A tryptophan in a helix was the most distinctive residue of the site on the target, the ATP-dependent RNA helicase SUV3 DEXQ-box helicase domain-containing protein. The binder was a 125-residue nanobody, numbered here sequentially along its chain. All structures and effects on binding were computed predictions, and none was measured.

Target sequence: MNSESGVYCGPLKLLASEVFYKTNAAGTKCDLVTGEERRFADPEGKPANHVACTVEMTNLTTVYEVAIIDEIQMMRDPQRGWAWTRALLGLQAKEIHLCGEKSTVRLVEDLMVTTGDQVEIREYKRLTKLNYQDRALGNKHLLLLINL

Starting nanobody: QVQLVESGGGLVQAGGSLRLSCAASGRTSSIILMGWFRQAPGKEREFVAAILWPVGLTYYADSVKGRFTISRDNAKNTVYLQMNSLKPEDTAVYYCAAETEITGPFDSPDGYDYWGQGTQVTVSS

Modelled complex:
Amino acid sequence: MNSESGVYCGPLKLLASEVFYKTNAAGTKCDLVTGEERRFADPEGKPANHVACTVEMTNLTTVYEVAIIDEIQMMRDPQRGWAWTRALLGLQAKEIHLCGEKSTVRLVEDLMVTTGDQVEIREYKRLTKLNYQDRALGNKHLLLLINL
Amino acid sequence: QVQLVESGGGLVQAGGSLRLSCAASGRTSSIILMGWFRQAPGKEREFVAAILWPVGLTYYADSVKGRFTISRDNAKNTVYLQMNSLKPEDTAVYYCAAETEITGPFDSPDGYDYWGQGTQVTVSS
Repeated sequence: MNSESGVYCGPLKLLASEVFYKTNAAGTKCDLVTGEERRFADPEGKPANHVACTVEMTNLTTVYEVAIIDEIQMMRDPQRGWAWTRALLGLQAKEIHLCGEKSTVRLVEDLMVTTGDQVEIREYKRLTKLNYQDRALGNKHLLLLINL
Repeated sequence: QVQLVESGGGLVQAGGSLRLSCAASGRTSSIILMGWFRQAPGKEREFVAAILWPVGLTYYADSVKGRFTISRDNAKNTVYLQMNSLKPEDTAVYYCAAETEITGPFDSPDGYDYWGQGTQVTVSS
């Protein structure tokens, strides 16, 4: 789906950087935001409509067309899991795509029932339909879609 | 408004066990996160454990892993802290905390808007 705005939220600076470079190389301006670094696609620093970030740096005040949260099973991580929970519960987007292990599906479903959000579960093989997800999905992966 | 009331504190010998309870009342349906912190005299408030209320995911400070267990009873709107193998350094006032919106790390007191009055735990040698 074409979107006029989007955000990729990943577990690692390296992964966010790869999305940043690939998105710009494909002709879509995308900014990079990590804990220590901000890079703008526009040389004069005008904010782009697309952002790749580490999950801790997710902007919860902007409304996006599409959001991707990579490695959703990281919600369980003792040190960083809060950031995935924050992003999942706080992101404002028309669609939120969650990538991660199948073991997380029930966890997400249970959490979203409590918040009242609807969850749609789709399994995607390695297709280019969701460019941000290609790095995370591997050969078999379960992708959750959340309608807001 | 959310109100939190701790109970179960007391005096126990080293190696013993205690179970703390924290009953939540008021607008409890909005609670996302509940946790336990402790504060010994002259020290800063220290994270002990937290539970992501709707799903039961748990998080622990390294100093208590393997000895303490946080759990919940959704029907009673109550969170528990089972403390085993207690040591004198566990002596502190234990506070229950709750949050309705995740804004930062679970081990930071700043991430919790609601606090109980605390219950004293004293571990003697």

That tryptophan, target Trp82, met Pro105 and Phe106 of the binder's CDR3, while Ile102 of the same loop lay against target Arg86. CDR2 covered a helical surface that included target Met75, Thr85, Leu107 and Leu111, and Ile32 of CDR1 rested on target Leu89. Each variant was compared with its parent sequence, the best design up to that point.

Between the parent sequence and the L52P/L57V variant, the better predicted binder was the parent, by far. In CDR2, Leu52 had rested on target Thr85, and Leu57 on target Met75, Arg76 and Leu107. The variant could not be placed reliably. Proline may have distorted the loop, or the shorter valine may have fallen short of the target.

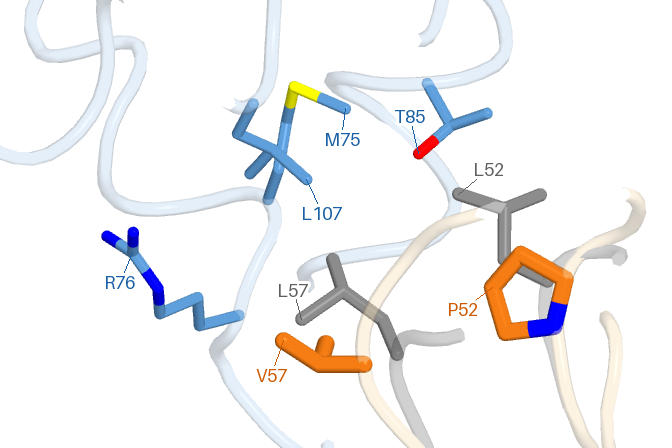
L52P/L57V laid onto the parent's pose, with old side chains gray, new ones orange and target Met75, Arg76, Thr85 and Leu107 blue. The close-ups each come from a single predicted structure, whose polar contacts are dashed; the description keeps to bonds found in a majority of the models.

In the model, V55Y/F106W appeared to leave the nanobody much worse at binding. Val55 of CDR2 had fitted against target Leu107, Asp110 and Leu111, and Phe106 against target Trp82. Both edits added bulk, so crowding at either spot could explain why no dependable pose emerged.

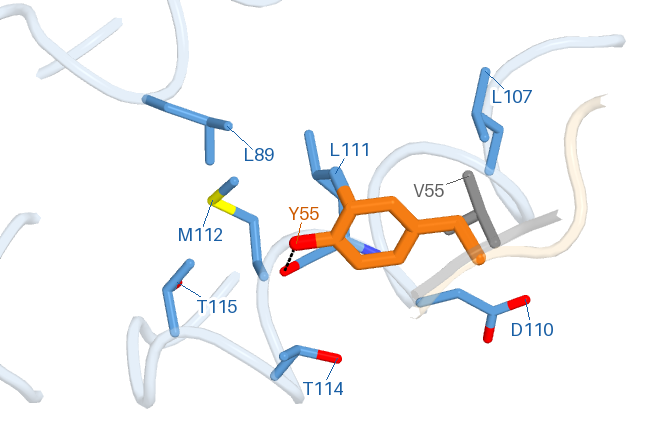
V55Y beside target residues including Leu107, Asp110 and Leu111.

W53R/G111S improved predicted affinity and was carried forward. Neither binder position, 53 in CDR2 or 111 in CDR3, made steady contact with the target before or after, so the contacts did not explain the gain.

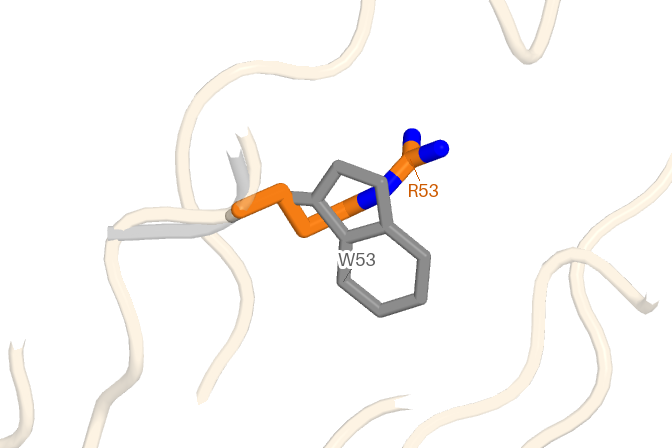
W53R, with no target residue near enough to be drawn.

With P54V/G104L included, the binder was expected to fall far short of the new parent sequence. Pro54 had lain against target Leu111 and Thr114, and Gly104 had grazed target Trp82, but the variant's placement was uncertain. Proline restrains a backbone and glycine permits unusual turns, so either edit may have altered a loop's shape.

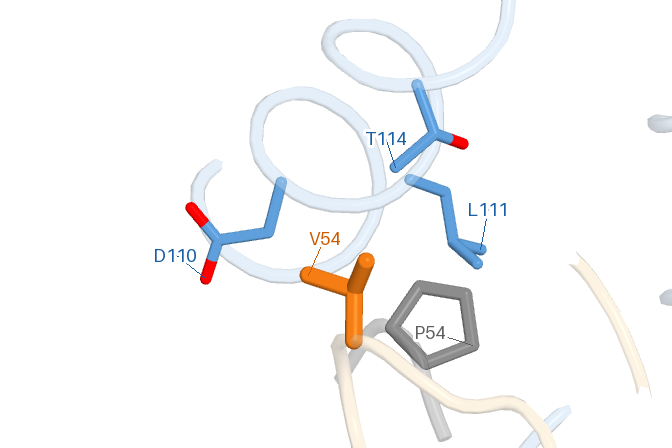
P54V with target Asp110, Leu111 and Thr114.

In the L57D/I102D variant, modelled binding was far weaker than in the parent sequence. Leu57 had contacted target Met75, Arg76 and Leu107, and Ile102 target Arg86. Although aspartates might seem natural partners for those arginines, no credible complex formed. At least one position probably needed a nonpolar side chain, which can lie along an arginine's hydrocarbon stem.

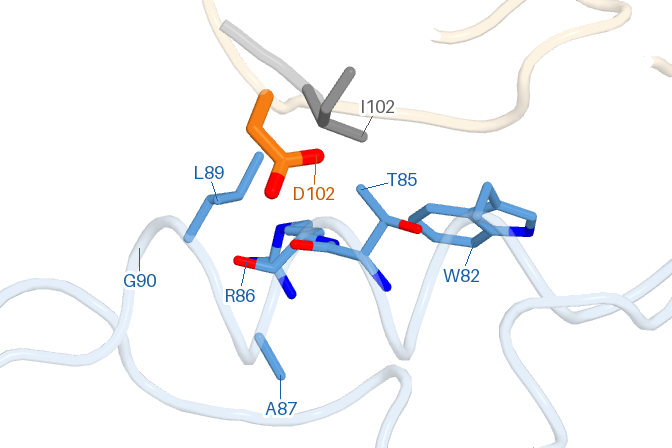
I102D laid onto the parent's pose, near target Trp82, Thr85, Arg86 and Leu89.

Under P54F/L57Y, predicted affinity dropped sharply. Aromatic rings replaced the compact proline beside target Leu111 and Thr114 and the leucine beside target Met75, Arg76 and Leu107. The binding mode became uncertain, perhaps because CDR2 lay too close to the helices to accommodate them.

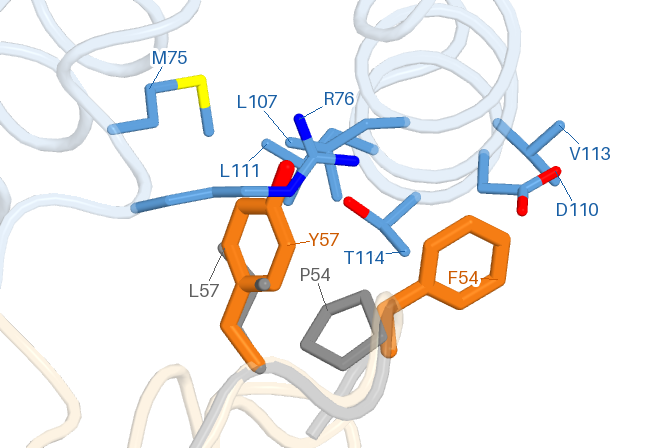
P54F/L57Y superimposed on the parent's pose, near target Met75, Arg76, Leu107, Leu111 and Thr114.

Of the L57G/G104S variant and the parent sequence, the parent was predicted to bind far better. Glycine removed the side chain that had reached target Met75, Arg76 and Leu107, while serine added one next to target Trp82. Lost nonpolar contact was a plausible cause, though there was no trustworthy pose to confirm it.

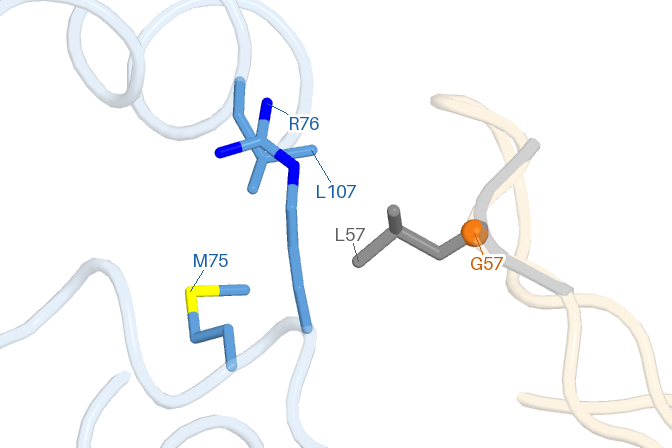
L57G laid onto the parent's pose, with target Met75, Arg76 and Leu107.

As modelled, Y59F/P105Y left the nanobody a much poorer binder, without a well-defined pose. Tyr59 of CDR2 had formed a hydrogen bond to the backbone of target Met75, and phenylalanine lacks the hydroxyl for such a bond. The other edit replaced the proline resting on target Trp82, so either loss could have been responsible.

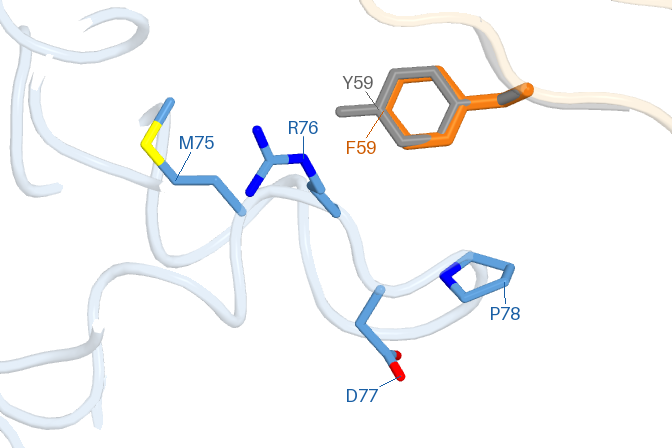
Y59F superimposed on the parent's pose, with target Met75, Arg76, Asp77 and Pro78.

T58P/S108D raised computed affinity, and both edits joined the parent sequence. Neither position touched the target steadily in either design. Proline may have stiffened CDR2 between Leu57 and Tyr59, but the contacts offered no explanation, and the new CDR3 aspartate could equally have contributed.

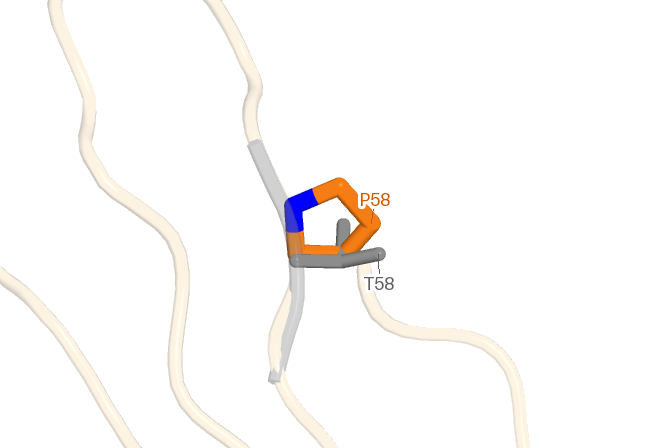
T58P, with no target residue within drawing range.

Carrying P54Q/D107L, the binder was predicted to underperform the parent sequence. Gln54 kept the proline's contact with target Thr114 but lost target Leu111, a poor match for a polar amide. The binder's new Leu107 only brushed target Gln79, and Tyr59 gained a contact with target Arg76, apparently too little to compensate.

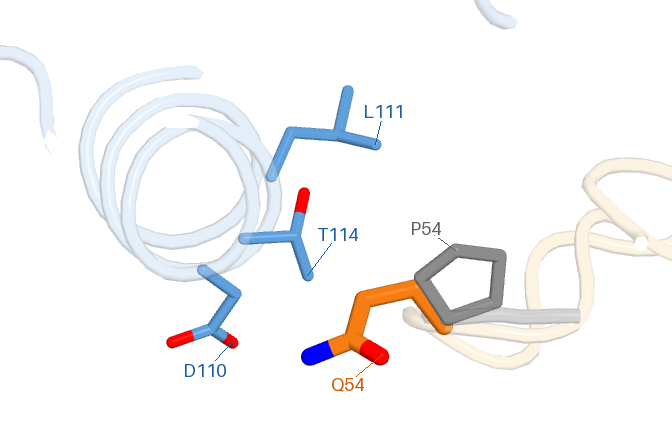
P54Q beside target Asp110, Leu111 and Thr114.

In the E99I/F106Y variant, predicted binding was stronger than in the parent sequence, and both CDR3 edits were kept. Tyr106 preserved the aromatic contact with target Trp82, while position 99 had no steady contact before or after. Binder Ile102 gained a contact with target Thr85, suggesting that one or both edits helped the loop settle against the helix.

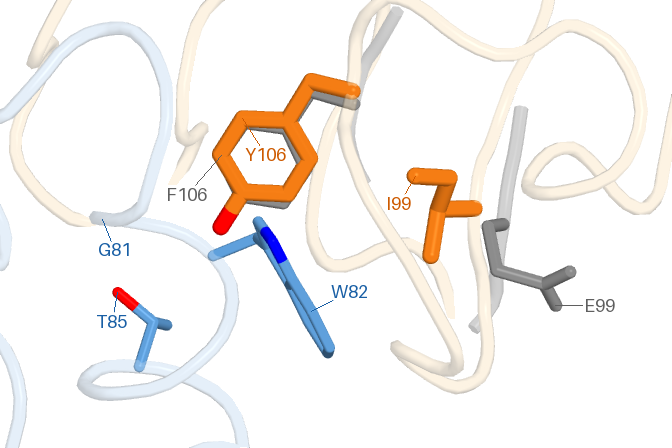
E99I/F106Y with target Gly81, Trp82 and Thr85.

In the model, L33V/D110N seemed to leave binding neither better nor worse, and the parent sequence was retained. Binder positions 33 in CDR1 and 110 in CDR3 had no stable target contact in either design, consistent with the neutral result.

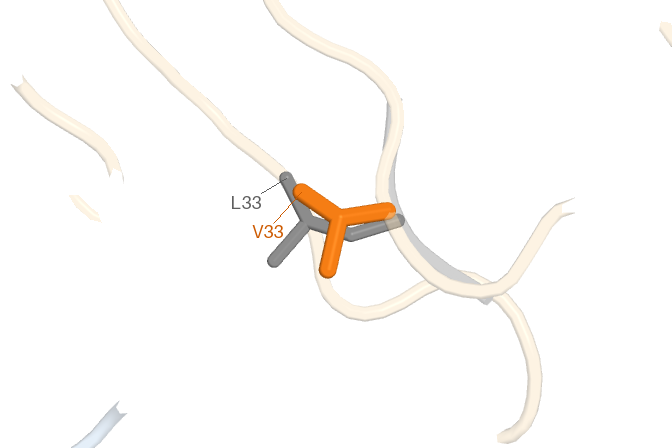
L33V, with no target residue close enough to show.

Y59R/G104Q greatly weakened predicted affinity. It removed the tyrosine bonded to the backbone of target Met75 and put a long side chain where glycine had skimmed target Trp82. No reliable pose remained. Arginine can donate hydrogen bonds, but it may not have reproduced the tyrosine's geometry.

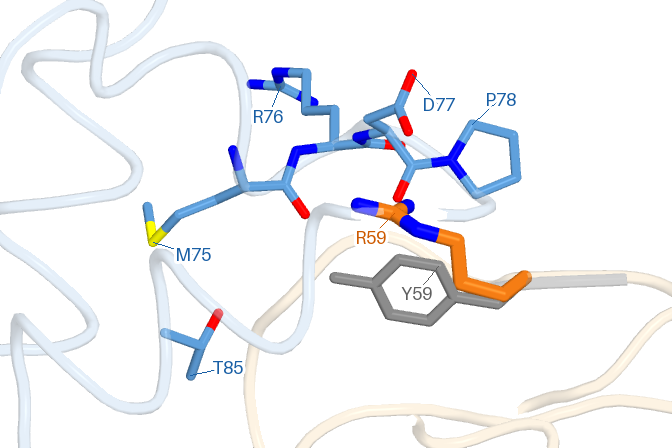
Y59R laid onto the parent's pose, with target Met75 through Pro78 and Thr85.

With L52N/L57F present, the binder was expected to trail the parent sequence badly. Leu52 had rested on target Thr85, and Leu57 by this stage only on target Arg76. The variant found no convincing placement, suggesting that a polar amide, a broad ring or both were poor substitutes for leucine.

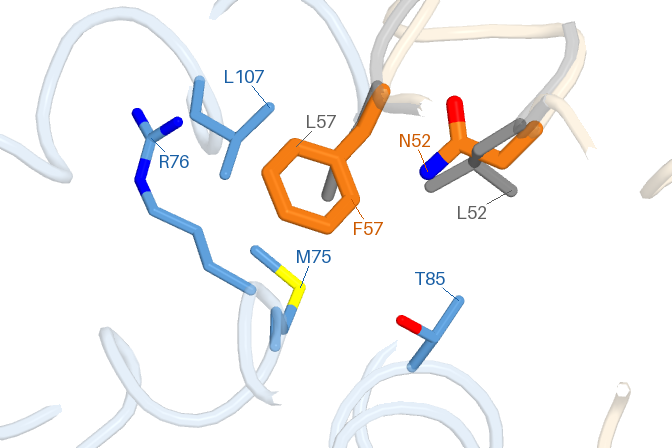
L52N/L57F superimposed on the parent's pose, with target Met75, Arg76, Thr85 and Leu107.

In the Y59K/P105Y variant, computed binding was far weaker than in the parent sequence, and the pose was unresolved. Flexible lysine may have failed to replace the tyrosine's bond to target Met75. However, P105Y, beside target Trp82, had also accompanied Y59F and could have accounted for both losses.

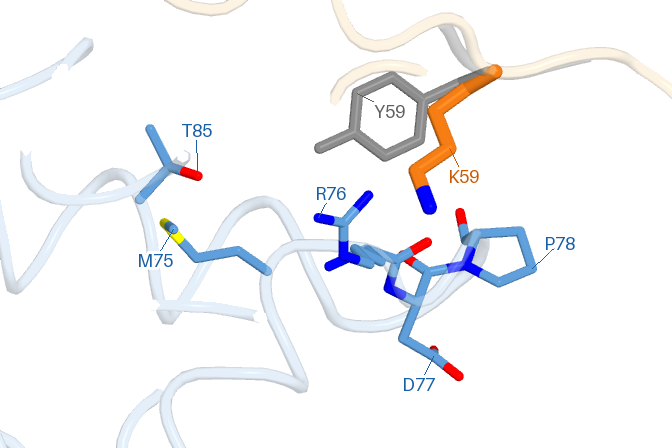
Y59K laid onto the parent's pose, near target Met75 through Pro78 and Thr85.

Under Y59R/G104S, modelled affinity fell steeply, again without a dependable pose. Placing serine, smaller than the earlier glutamine, beside target Trp82 did not rescue Y59R. This pointed toward the tyrosine's bond to target Met75, although both variants also lacked Gly104.

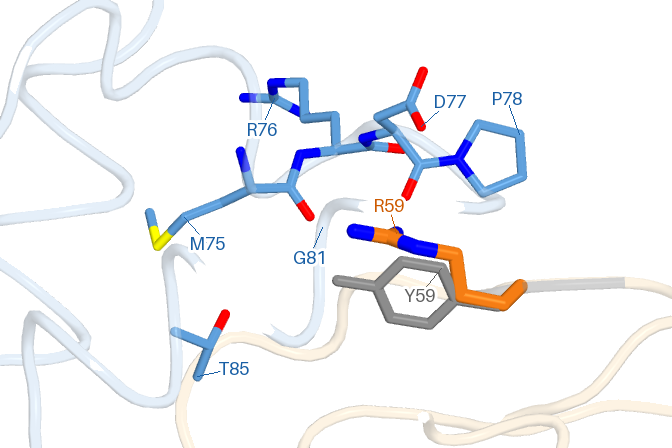
Y59R superimposed on the parent's pose, with target Met75 through Pro78, Gly81 and Thr85.

Between the parent sequence and the V55P/G104R variant, the better predicted binder was the parent. Pro55 kept the valine's contacts with target Leu107, Asp110 and Leu111, and Arg104, like the glycine, only grazed target Trp82. Binder Arg53 gained a hydrogen bond to target Thr114, but Pro54 lost target Leu111. The same contact had disappeared in P54Q/D107L, suggesting that it mattered more than those gained.

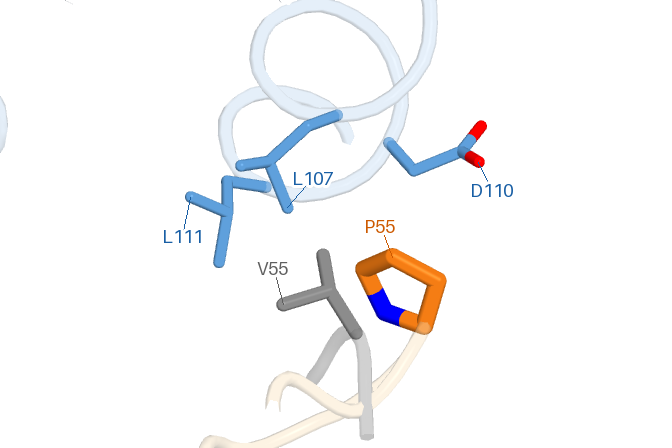
V55P with target Leu107, Asp110 and Leu111.

The best design overall combined W53R/T58P/E99I/F106Y/S108D/G111S. It was predicted to bind far better than the starting nanobody, and its interface was modelled with confidence.

Final sequence: QVQLVESGGGLVQAGGSLRLSCAASGRTSSIILMGWFRQAPGKEREFVAAILRPVGLPYYADSVKGRFTISRDNAKNTVYLQMNSLKPEDTAVYYCAAITEITGPYDDPDSYDYWGQGTQVTVSS

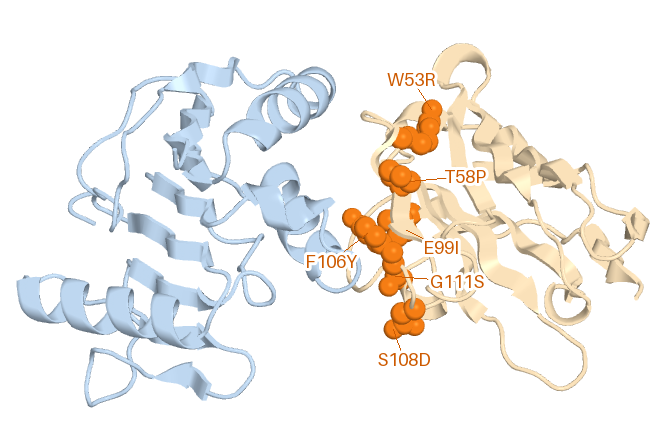
The final complex, with the target pale blue, the binder pale orange and side chains that differ from the start as orange spheres.

The predictions favored a binder that met this target's helices with compact, nonpolar CDR2 side chains: Leu52 on target Thr85, Pro54 on target Leu111 and Thr114, Val55 on target Leu107, Asp110 and Leu111, and Leu57 on target Arg76. Tyr59 supplied the hydrogen bond to the backbone of target Met75. In CDR3, they favored Pro105 and an aromatic ring such as Tyr106 against target Trp82, with aliphatic Ile102 spanning target Trp82, Thr85 and Arg86. Ile32 of CDR1, never edited, covered target Leu89.

They disfavored every variant that replaced binder Leu52, Pro54, Val55, Leu57, Tyr59, Ile102, Gly104 or Pro105, although the paired edits left individual blame uncertain. Added bulk or charge at these positions looked best avoided, as did shortening Leu57. The predicted gains came from variants that preserved this core and edited loop positions without steady target contact, in one case alongside the conservative F106Y.